# Reviewing antibody mutations against a DNA ligase BRCT domain

The BRCT domain of DNA ligase from Salinispora tropica presents a site where acidic side chains lie among small hydrophobic residues and exposed loop backbone. The chemical problem is to cover that surface while compensating its polar groups for the water they lose.

Target sequence: QGPRPLEGVTVVVTGTLAGYSRDQAAEAIQSRGGKVTGSVSKKTAFVVVGDNPGTKAEKAAGLKVPVLDEEGFQVLLDAGPEAARAVARV

Starting antibody Fv: VH: QVQLVQSGAEVKKPGASVKVSCKASGYTFLILNLHWVRQAPGQGLEWMGYIHRVTGVTSYHQNFKDRVTMTRDTSISTAYMELSRLRSDDTAVYYCARLSFSQLLGQKGSIWGQGTTVTVSS VL: DIVMSQSPSSLSASVGDRVTITCKSSQSLSKNFFGKAYLAWYQQKPGKSPKLLIYWASELDSGVPDRFSGSGSGTDFTLTISSLQPEDFATYYCQQKSKKYTFGQGTKLEIK

Backbone model:
């Protein structure tokens, strides 16, 4: 089992990503120690939004959860949550 | 500053293949989707496809899917577009480009390579 | 596939004119996080790479003069130049980014 740079990080993924299926995105997060959930809450660290993200994106804005697009998601996977917050929208 | 630098002009015979390279330099290799767009002389822009730099996932326009192959080598920050079974109407300038930066951050223009002229003549 | 149709294919205009170019998609375009359609406008001068003007149908790219504006939703989109300048004579393309990334056929804007 490899490094866990996303330990304690809960992510919601919504909408369609160009490079990741829903399952691939979940595996990428989980293999790094992160948690994927289906609902946005105040405990959510990031919401990753693809195309047509629906109501989860609005809920993220209401709860002031940082929002990442796919480029920001890749930063999260490659460089961790601190780097991702720098490119997120609150 | 990110730049996309393409390989040089090519002259080919009908039936041959061409492979154009596109190297990302400057800031980073964080450009996720690298697109290929061509433009025949006096004609409009024609989107050919993209490759996702990290996953290698490709998406091709229907008109090219049987003849185009897009690949990348992440170790040298380079993407490639290969077009096979060339015809005279494949004569065009071929561009690599970053066409979408961010759904959230907005004010990032497009980044285009300088273009590679491919001439197909008998 | 989404087909993008531009109108007109070409036009002649004078410096100072108001110019409108239209773009129609064969199906409704997807929207981004803010509800804006994935539609871009580009300017291209001969021998040069295209330059992004407008993204998300209506947002000006950085450094683009405010005489350029974009509008529209669903399937119908317009690019407007409110007072044409000498440097605006070029070919203009719309591009959808909803499914794949297809361009309109272009509109050549020439000096009258």
């Amino acid at each position: 089992q490899g490094p866990r740079p996303l330990e304690g990080v809960t992510v919601v993924v919504t909408g369609t990503l160009a490079g990741y299926s829903r399952d691939q995105a979940a595996e990428a997060i989980q293999s790094r120690g992160g948690k994927v959930t289906g609902s946005v809450s105040k405990k959510t660290a990031f919401v990753v939004v693809g195309d047509n993200p629906g109501t989860k994106a609005e809920k993220a804005a209401g709860l002031k959860v940082p929002v990442l697009d796919e480029e920001g998601f890749q930063v999260l996977l490659d460089a961790g949550p601190e780097a991702a917050r720098a490119v997120a929208r609150v | 500053q990110v730049q996309l630098v393409q390989s040089g002009a090519e002259v080919k015979k009908p039936g041959a293949s061409v492979k154009v390279s596109c190297k990302a330099s400057g800031y980073t290799f964080l450009i996720l989707n690298l697109h290929w767009v061509r433009q025949a002389p006096g004609q409009g822009l024609e989107w050919m496809g993209y490759i996702h730099r990290v996953t290698g996932v490709t998406s091709y326009h229907q008109n090219f899917k049987d003849r185009v192959t897009m690949t990348r080598d992440t170790s040298i920050s380079t993407a490639y577009m290969e077009l096979s079974r060339l015809r005279s109407d494949d004569t065009a300038v071929y561009y690599c480009a970053r066409l979408s930066f961010s759904q959230l951050l907005g004010q990032k223009g497009s980044i285009w390579g300088q273009g590679t002229t491919v001439t197909v003549s008998s | 596939d989404i087909v993008m149709s531009q109108s007109p294919s070409s036009l002649s205009a004078s410096v100072g004119d108001r110019v409108t170019i239209t773009c129609k998609s064969s199906q409704s375009l997807s929207k981004n996080f803010f509800g804006k359609a994935y539609l871009a406008w580009y300017q291209q001068k001969p021998g040069k790479s295209p330059k992004l003007l407008i993204y998300w149908a209506s947002e000006l790219d950085s450094g683009v003069p405010d005489r350029f504006s974009g509008s529209g939703s669903g399937t119908d989109f317009t690019l407007t130049i409110s007072s044409l300048q000498p440097e605006d004579f070029a070919t203009y393309y719309c591009q959808q980014k909803s499914k794949k990334y297809t361009f309109g056929q272009g509109t050549k804007l020439e000096i009258k």

All structures and outcomes here are computed predictions, and real binding may differ. Numbering runs sequentially along each chain and follows no antibody scheme.

In the starting model, heavy-chain CDR-H2 lies against target Gly19 and Tyr20. Heavy-chain Arg98 forms a salt bridge with target Glu71, and heavy-chain Ser102 hydrogen-bonds to target Asp69. Light-chain CDR-L1 covers the region around target Val49, Asp51 and Asn52. Each variant is made from, and compared with, the incumbent, the best design so far.

## 1. Heavy-chain Leu32Phe and Tyr50Trp

Following heavy-chain Leu32Phe and Tyr50Trp, the complex shows greatly impaired predicted binding. In the incumbent, Leu32 of CDR-H1 rests on target Glu70, Glu71 and Gln74, while Tyr50 of CDR-H2 grazes target Ala18. The variant cannot be placed reliably on the target. Added bulk may be responsible, but neither mutation can be singled out.

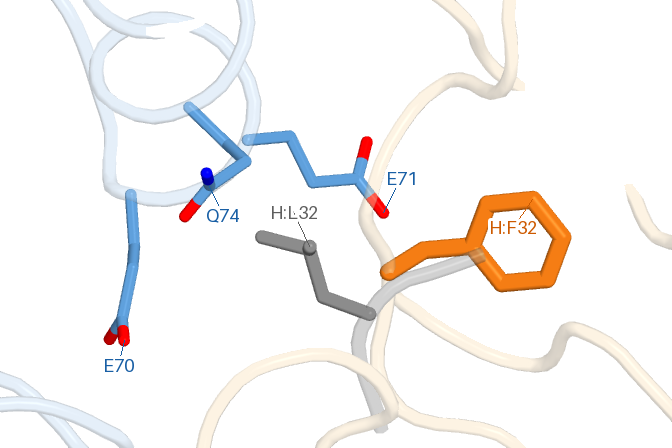
Heavy-chain Leu32Phe is shown with the old side chain in gray, the new one in orange, and target Glu70, Glu71 and Gln74 in blue. The close-ups each come from a single predicted structure, whose polar contacts are dashed; the text goes by what most predictions agree on, which may be fewer bonds.

## 2. Heavy-chain Thr55Asn

Under heavy-chain Thr55Asn, the interface is expected to become much weaker. Thr55 in CDR-H2 hydrogen-bonds to the backbone of target Gly19 and lies against Gly19 and Tyr20. Asparagine lacks threonine's methyl group and may fit the loop poorly with its present neighbors, though the model gives no dependable arrangement to confirm this.

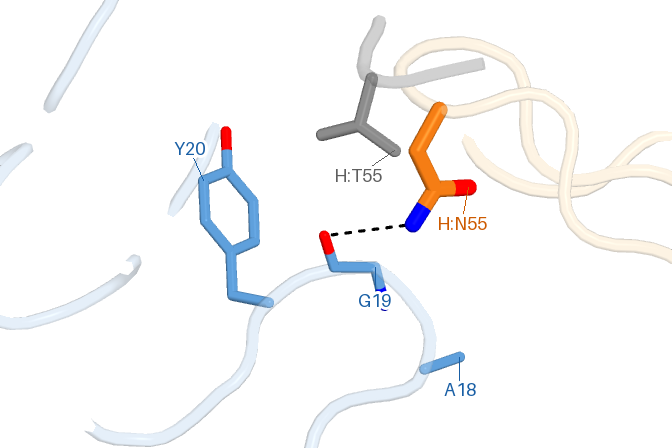
Heavy-chain Thr55Asn is shown with target Ala18, Gly19 and Tyr20.

## 3. Heavy-chain Asn33Phe and light-chain Lys31Trp

For the binder carrying heavy-chain Asn33Phe and light-chain Lys31Trp, predicted association is favored over the incumbent. Both original residues make only marginal contact. Heavy-chain Phe33 now sits against target Ala18 and Glu70, while light-chain Trp31 lies on target Asn52 and hydrogen-bonds to it through its own backbone. The rings plausibly fill unused space, although their shares of the gain are unknown. Both are carried forward.

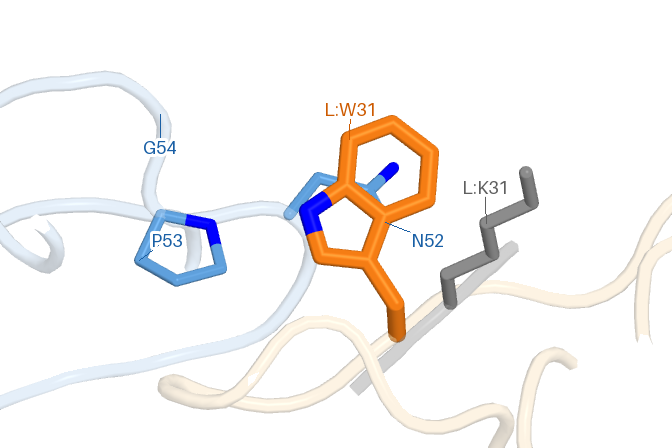
Light-chain Lys31Trp is shown with target Asn52, Pro53 and Gly54.

## 4. Heavy-chain Gln103Ile

With heavy-chain Gln103Ile, the modelled complex seems more tightly bound. Gln103 in CDR-H3 has no lasting target contact, whereas Ile103 rests on target Asp69 and uses its backbone to hydrogen-bond to Asp69 and Arg89. The branched side chain may hold the loop in a suitable shape. Heavy-chain contacts with target Gly19 also return, while light-chain Ser30 loses its bond to target Asn52. The mutation is kept.

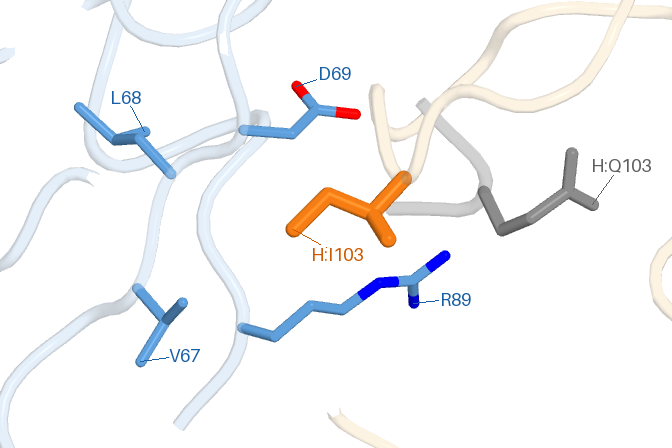
Heavy-chain Gln103Ile is shown with target Val67, Leu68, Asp69 and Arg89.

## 5. Heavy-chain Phe29Met, Val57Ser and Ser102His

Following heavy-chain Phe29Met, Val57Ser and Ser102His, the complex shows impaired computed binding. Met29 reaches target Asp78, but Ser57 gives up valine's packing against target Gly19. His102 leans on target Glu71 in place of serine's hydrogen bond to Asp69. These losses appear to outweigh the new contacts, and the incumbent stays.

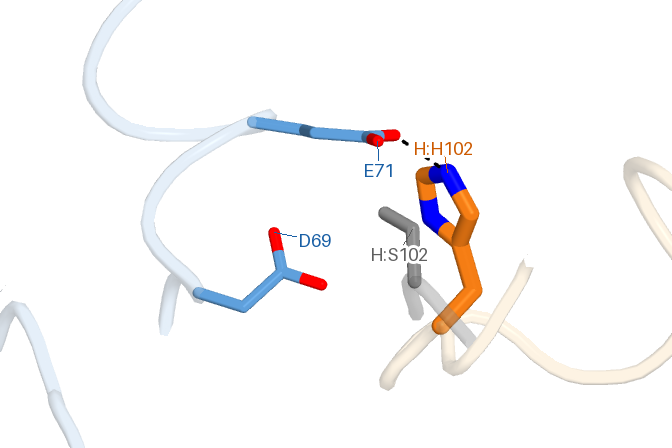
Heavy-chain Ser102His is shown with target Asp69 and Glu71.

## 6. Heavy-chain Thr55Leu, Phe101Ser and Ile103Tyr

Under heavy-chain Thr55Leu, Phe101Ser and Ile103Tyr, the interface is predicted to become far weaker. Leu55 retains its packing but has no hydroxyl to bond to target Gly19. Tyr103 keeps a backbone bond to target Asp69 while losing the packing there and the bond to Arg89. Position 101 remains peripheral. Heavy-chain Arg98 also loses its salt bridge to target Glu71, so the cost may be spread across both loops.

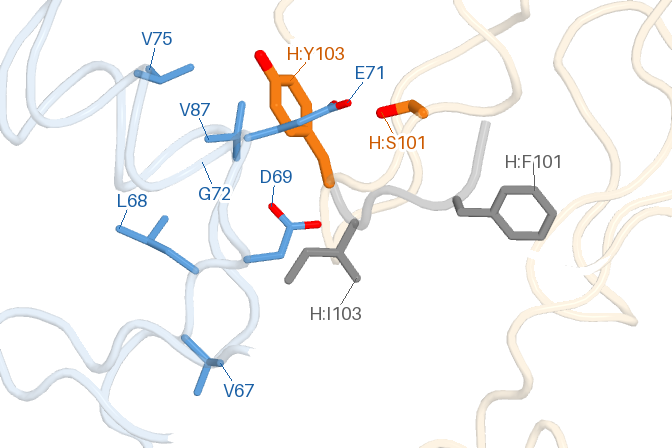
Heavy-chain Ile103Tyr and Phe101Ser are shown with target residues including Asp69, Glu71 and Val87.

## 7. Heavy-chain Arg53Gln, Val54Tyr and Ser102Lys

For the binder carrying heavy-chain Arg53Gln, Val54Tyr and Ser102Lys, modelled association is strongly disfavored relative to the incumbent. Gln53 loses arginine's faint contacts, and Tyr54 meets target Gln74 as valine does. Lys102 forfeits the hydrogen bond to target Asp69 without forming a salt bridge. The binder shifts and CDR-H2 loses contacts with target Gly19, suggesting that a complementary charge is of little use without suitable geometry.

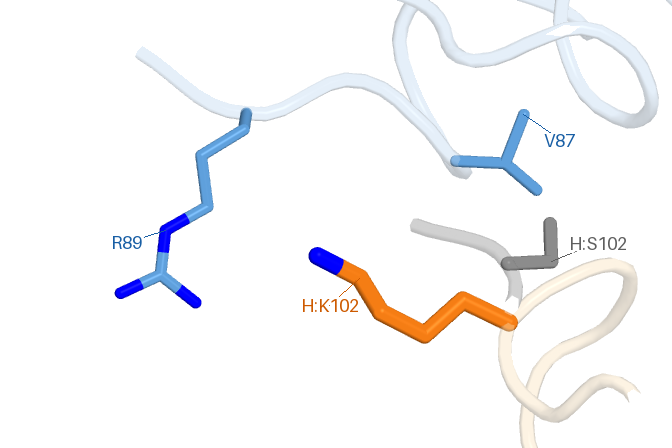
Heavy-chain Ser102Lys is shown with target Val87 and Arg89, the old binder overlaid on the new pose.

## 8. Heavy-chain Ser102Arg

With heavy-chain Ser102Arg, the predicted complex seems more loosely bound. Arginine replaces serine's hydrogen bond to target Asp69 with a salt bridge, but heavy-chain Thr55 loses its bond to the target Gly19 backbone. Accommodating the long side chain may disturb the wider interface more than the ion pair repays.

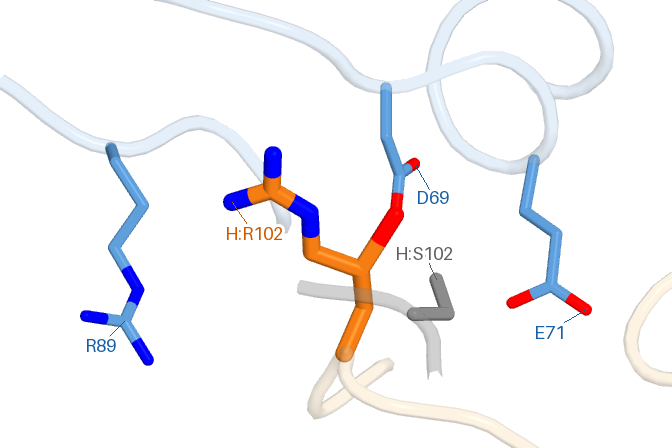
Heavy-chain Ser102Arg is shown with target Asp69, Glu71 and Arg89.

## 9. Heavy-chain Val54Leu, Val57Gln and Ile103Lys

Following heavy-chain Val54Leu, Val57Gln and Ile103Lys, predicted binding is severely impaired. Leu54 still meets target Gln74, and Gln57 gains a bond to the target Ala18 backbone. Lys103, however, only brushes target Val87, abandoning Asp69 and Arg89. The binder moves, and heavy-chain Thr55 comes away from target Gly19 and Tyr20. Loss of the CDR-H3 anchor is a plausible cause, though it is not tested alone.

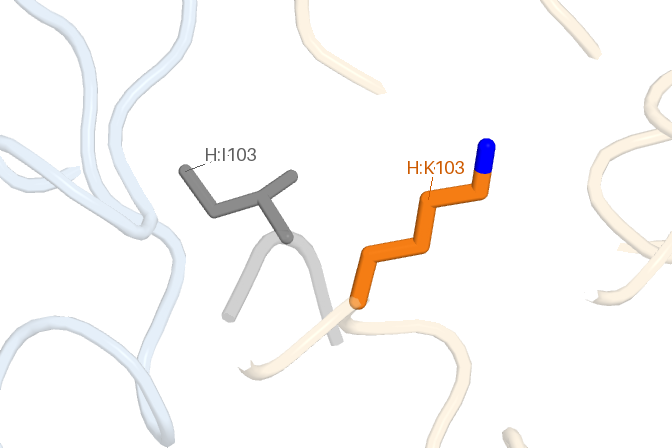
Heavy-chain Ile103Lys is shown with the old binder overlaid on the new pose and no target residue near enough to draw.

## 10. Heavy-chain Val54Phe, Arg98Phe and Ile103Leu

Under heavy-chain Val54Phe, Arg98Phe and Ile103Leu, the interface is expected to weaken greatly. Phe54 preserves contact with target Gln74, but Phe98 offers nothing in place of the salt bridge to target Glu71. Leu103 keeps only the backbone bond to target Asp69. Both the missing charge and leucine's different branching could contribute.

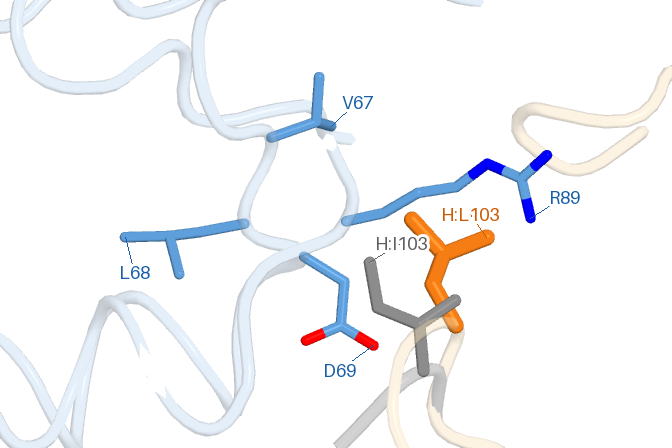
Heavy-chain Ile103Leu is shown with target Val67, Leu68, Asp69 and Arg89.

## 11. Heavy-chain Thr55Asn, Val57Asn and Leu104Thr

For the binder carrying heavy-chain Thr55Asn, Val57Asn and Leu104Thr, computed association is favored over the incumbent. Asn55 and Asn57 hydrogen-bond to the target Gly19 backbone, and Asn57 also bonds to target Gln24. Thr104 keeps leucine's contact with target Val87, adds packing against Leu68 and Asp69, and bonds to Asp69 and the Gly72 backbone. Nearby, heavy-chain Tyr50 gains a bond to the target Ala18 backbone, while heavy-chain His52 loses its bond to target Glu70.

All three mutations are carried forward. Thr55Asn fares badly alone in variant 2, so its effect appears to depend on the surrounding sequence.

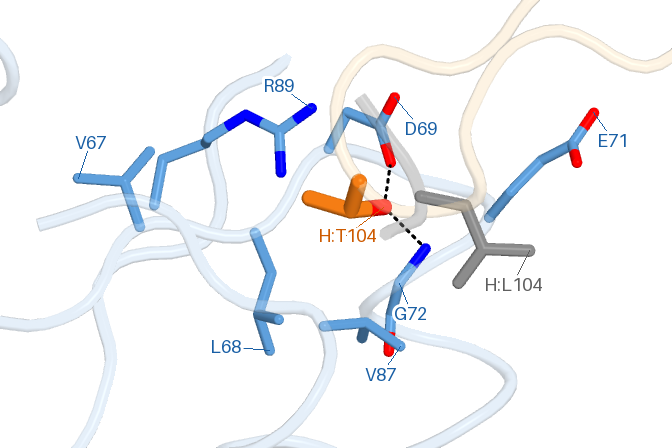
Heavy-chain Leu104Thr is shown with target residues including Leu68, Asp69, Gly72 and Val87.

## 12. Heavy-chain Asn55Asp and Asn57Arg

With heavy-chain Asn55Asp and Asn57Arg, the modelled complex seems far more loosely bound. Arg57 preserves the bonds to target Gly19 and Gln24, but Asp55 scarcely reaches target Gly19. Aspartate lacks asparagine's hydrogen-bond donor, which may explain that loss. Heavy-chain Phe33 also loses contact with target Gly19, and heavy-chain Tyr50 its bond to target Ala18.

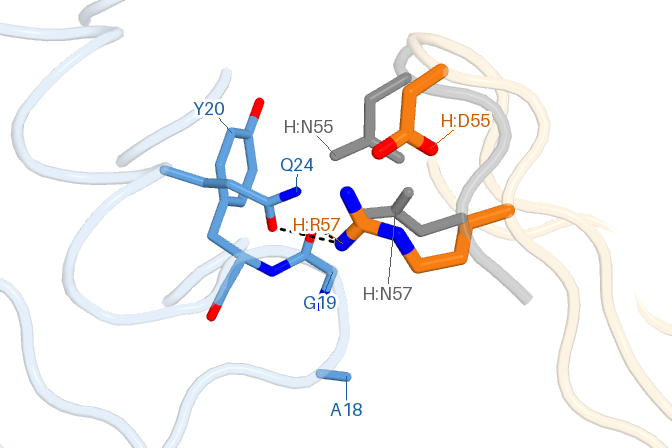
Heavy-chain Asn57Arg and Asn55Asp are shown with target Ala18, Gly19, Tyr20 and Gln24.

## 13. Heavy-chain Ser102Asp, Thr104Arg and Lys108Glu

Following heavy-chain Ser102Asp, Thr104Arg and Lys108Glu, the complex shows sharply impaired predicted binding. Asp102 puts a negative charge beside target Asp69, probably exchanging a hydrogen bond for repulsion. Arg104 retains none of threonine's contacts. Position 108 has no stable target contact before or after, so any contribution from it is likely indirect.

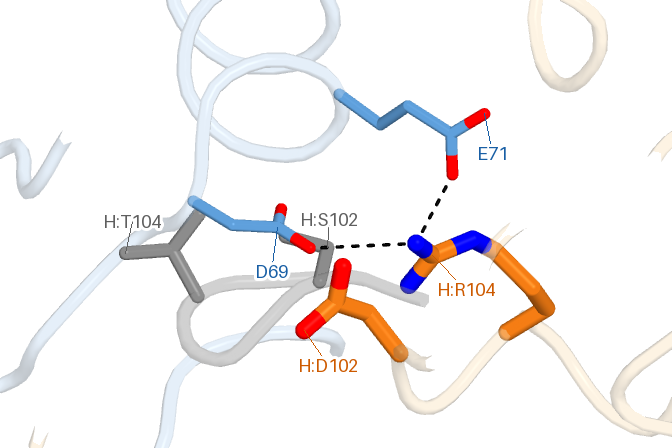
Heavy-chain Thr104Arg and Ser102Asp are shown with target Asp69 and Glu71, the old binder overlaid on the new pose.

## 14. Heavy-chain Ser102Arg

Under heavy-chain Ser102Arg, now applied to the incumbent from variant 11, the interface is predicted to become much weaker. Serine bonds to target Asp69 and rests on Glu71, whereas arginine merely skims Asp69. The binder shifts, gaining some contacts but losing others along target Ala18 to Tyr20. As in variant 8, extra length here appears to unsettle another part of the interface.

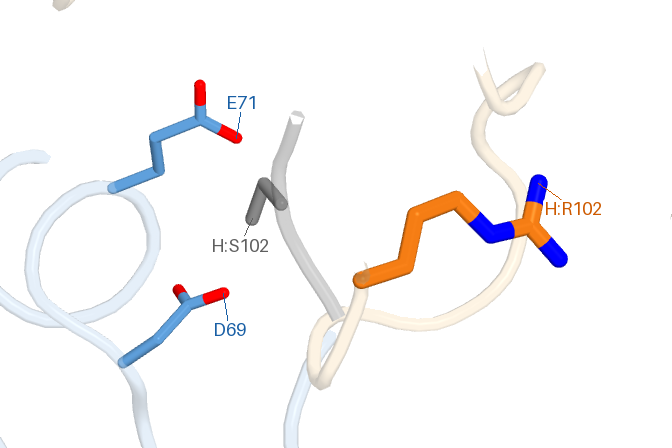
Heavy-chain Ser102Arg is shown with target Asp69 and Glu71.

## 15. Heavy-chain Phe33Asn, Asn57Ser and Leu105Phe

For the binder carrying heavy-chain Phe33Asn, Asn57Ser and Leu105Phe, predicted association is heavily disfavored relative to the incumbent. Asn33 loses the ring's packing against target Ala18, Gly19 and Glu70. Ser57 appears too short to bond to target Gly19 and Gln24. Phe105 keeps contact with target Glu71 and Val75 but loses Val87. Each mutation removes something, so the cost cannot be assigned to one.

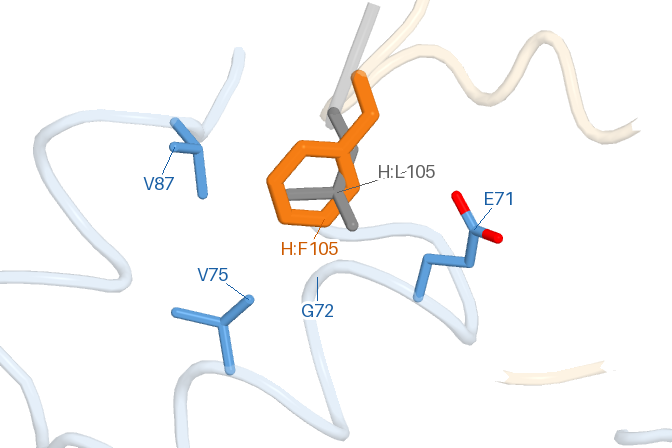
Heavy-chain Leu105Phe is shown with target Glu71, Gly72, Val75 and Val87.

## 16. Heavy-chain Leu32Tyr and Thr104Val, light-chain Tyr38Lys

With heavy-chain Leu32Tyr and Thr104Val and light-chain Tyr38Lys, the computed complex seems more tightly bound. Light-chain Lys38 turns a glancing contact with target Asp51 into a salt bridge, and neighboring CDR-L1 rings gain packing against target Gly50 and Val49. Heavy-chain Tyr32 keeps leucine's contacts with target Glu71 and Gln74. Heavy-chain Val104 gives up target Leu68 and Gly72 but still lies against Asp69 and Val87, bonding to Asp69 through its own backbone. The salt bridge is an attractive explanation, although no variant isolates it. All three mutations are kept.

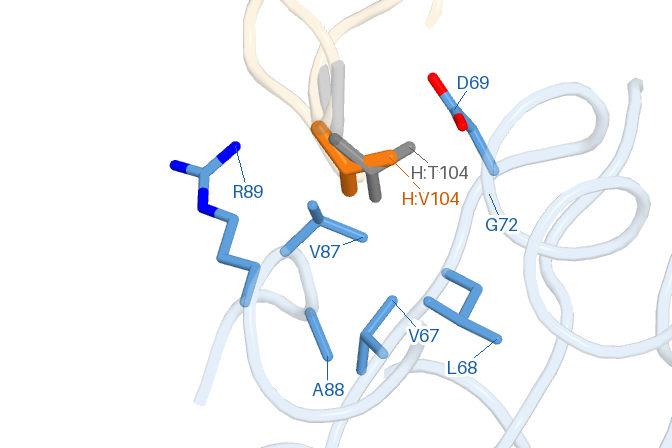
Heavy-chain Thr104Val is shown with target residues including Leu68, Asp69, Gly72 and Val87.

## 17. Heavy-chain Val54Gly

Following heavy-chain Val54Gly, predicted binding is essentially unchanged. Glycine loses valine's packing against target Gln74, while heavy-chain Ser100 gains a hydrogen bond to target Glu71. Either the packing matters little or the new bond offsets its loss. The incumbent keeps valine.

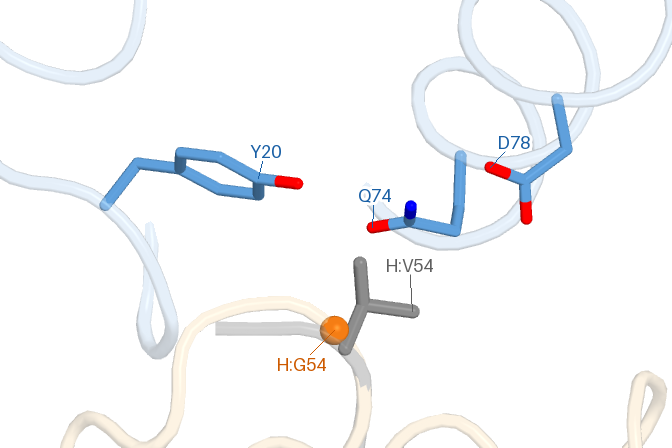
Heavy-chain Val54Gly is shown with target Tyr20, Gln74 and Asp78.

## The resulting design

The best design is variant 16, with a confidently modelled interface and far better predicted binding than the start. It carries heavy-chain Leu32Tyr, Asn33Phe, Thr55Asn, Val57Asn, Gln103Ile and Leu104Val, plus light-chain Lys31Trp and Tyr38Lys.

Final sequence: VH: QVQLVQSGAEVKKPGASVKVSCKASGYTFLIYFLHWVRQAPGQGLEWMGYIHRVNGNTSYHQNFKDRVTMTRDTSISTAYMELSRLRSDDTAVYYCARLSFSIVLGQKGSIWGQGTTVTVSS VL: DIVMSQSPSSLSASVGDRVTITCKSSQSLSWNFFGKAKLAWYQQKPGKSPKLLIYWASELDSGVPDRFSGSGSGTDFTLTISSLQPEDFATYYCQQKSKKYTFGQGTKLEIK

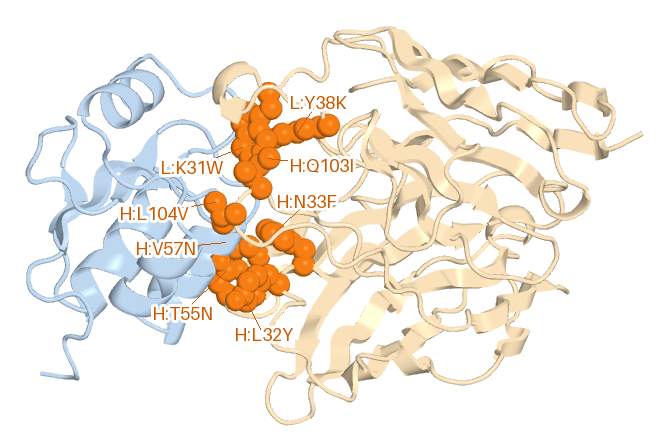
The final complex is shown with the target in pale blue, the binder in pale orange and side chains that differ from the start as orange spheres.

## What this target wants from a binder

Around target Asp69, the predictions favor a closely fitted, uncharged stretch of CDR-H3. The clearest evidence supports heavy-chain Ile103, which helps as a single mutation, and the small hydroxyl side chain of heavy-chain Ser102. Every variant replacing that serine fares worse, although only arginine is tested alone. Compact threonine or valine fits at heavy-chain 104, and heavy-chain Leu105 covers target Val75 and Val87.

Along target Ala18 to Tyr20, the favored designs combine packing from heavy-chain Phe33 with neutral hydrogen bonding from heavy-chain Tyr50, Asn55 and Asn57. Asn55 is supported only alongside its accompanying mutations, and the side chain at heavy-chain 54 seems dispensable. Light-chain Trp31, Phe33 and Phe34 supply aromatic cover around target Val49, Gly50 and Val67.

Positive charge is favored where it fits a specific partner, as heavy-chain Arg98 does with target Glu71 and light-chain Lys38 with target Asp51. The predictions argue against long cationic side chains at heavy-chain 102 to 104 and aspartate at heavy-chain 55 or 102, though much of that evidence comes from combined mutations. They also disfavor local gains that pull CDR-H2 away from the target backbone at Gly19.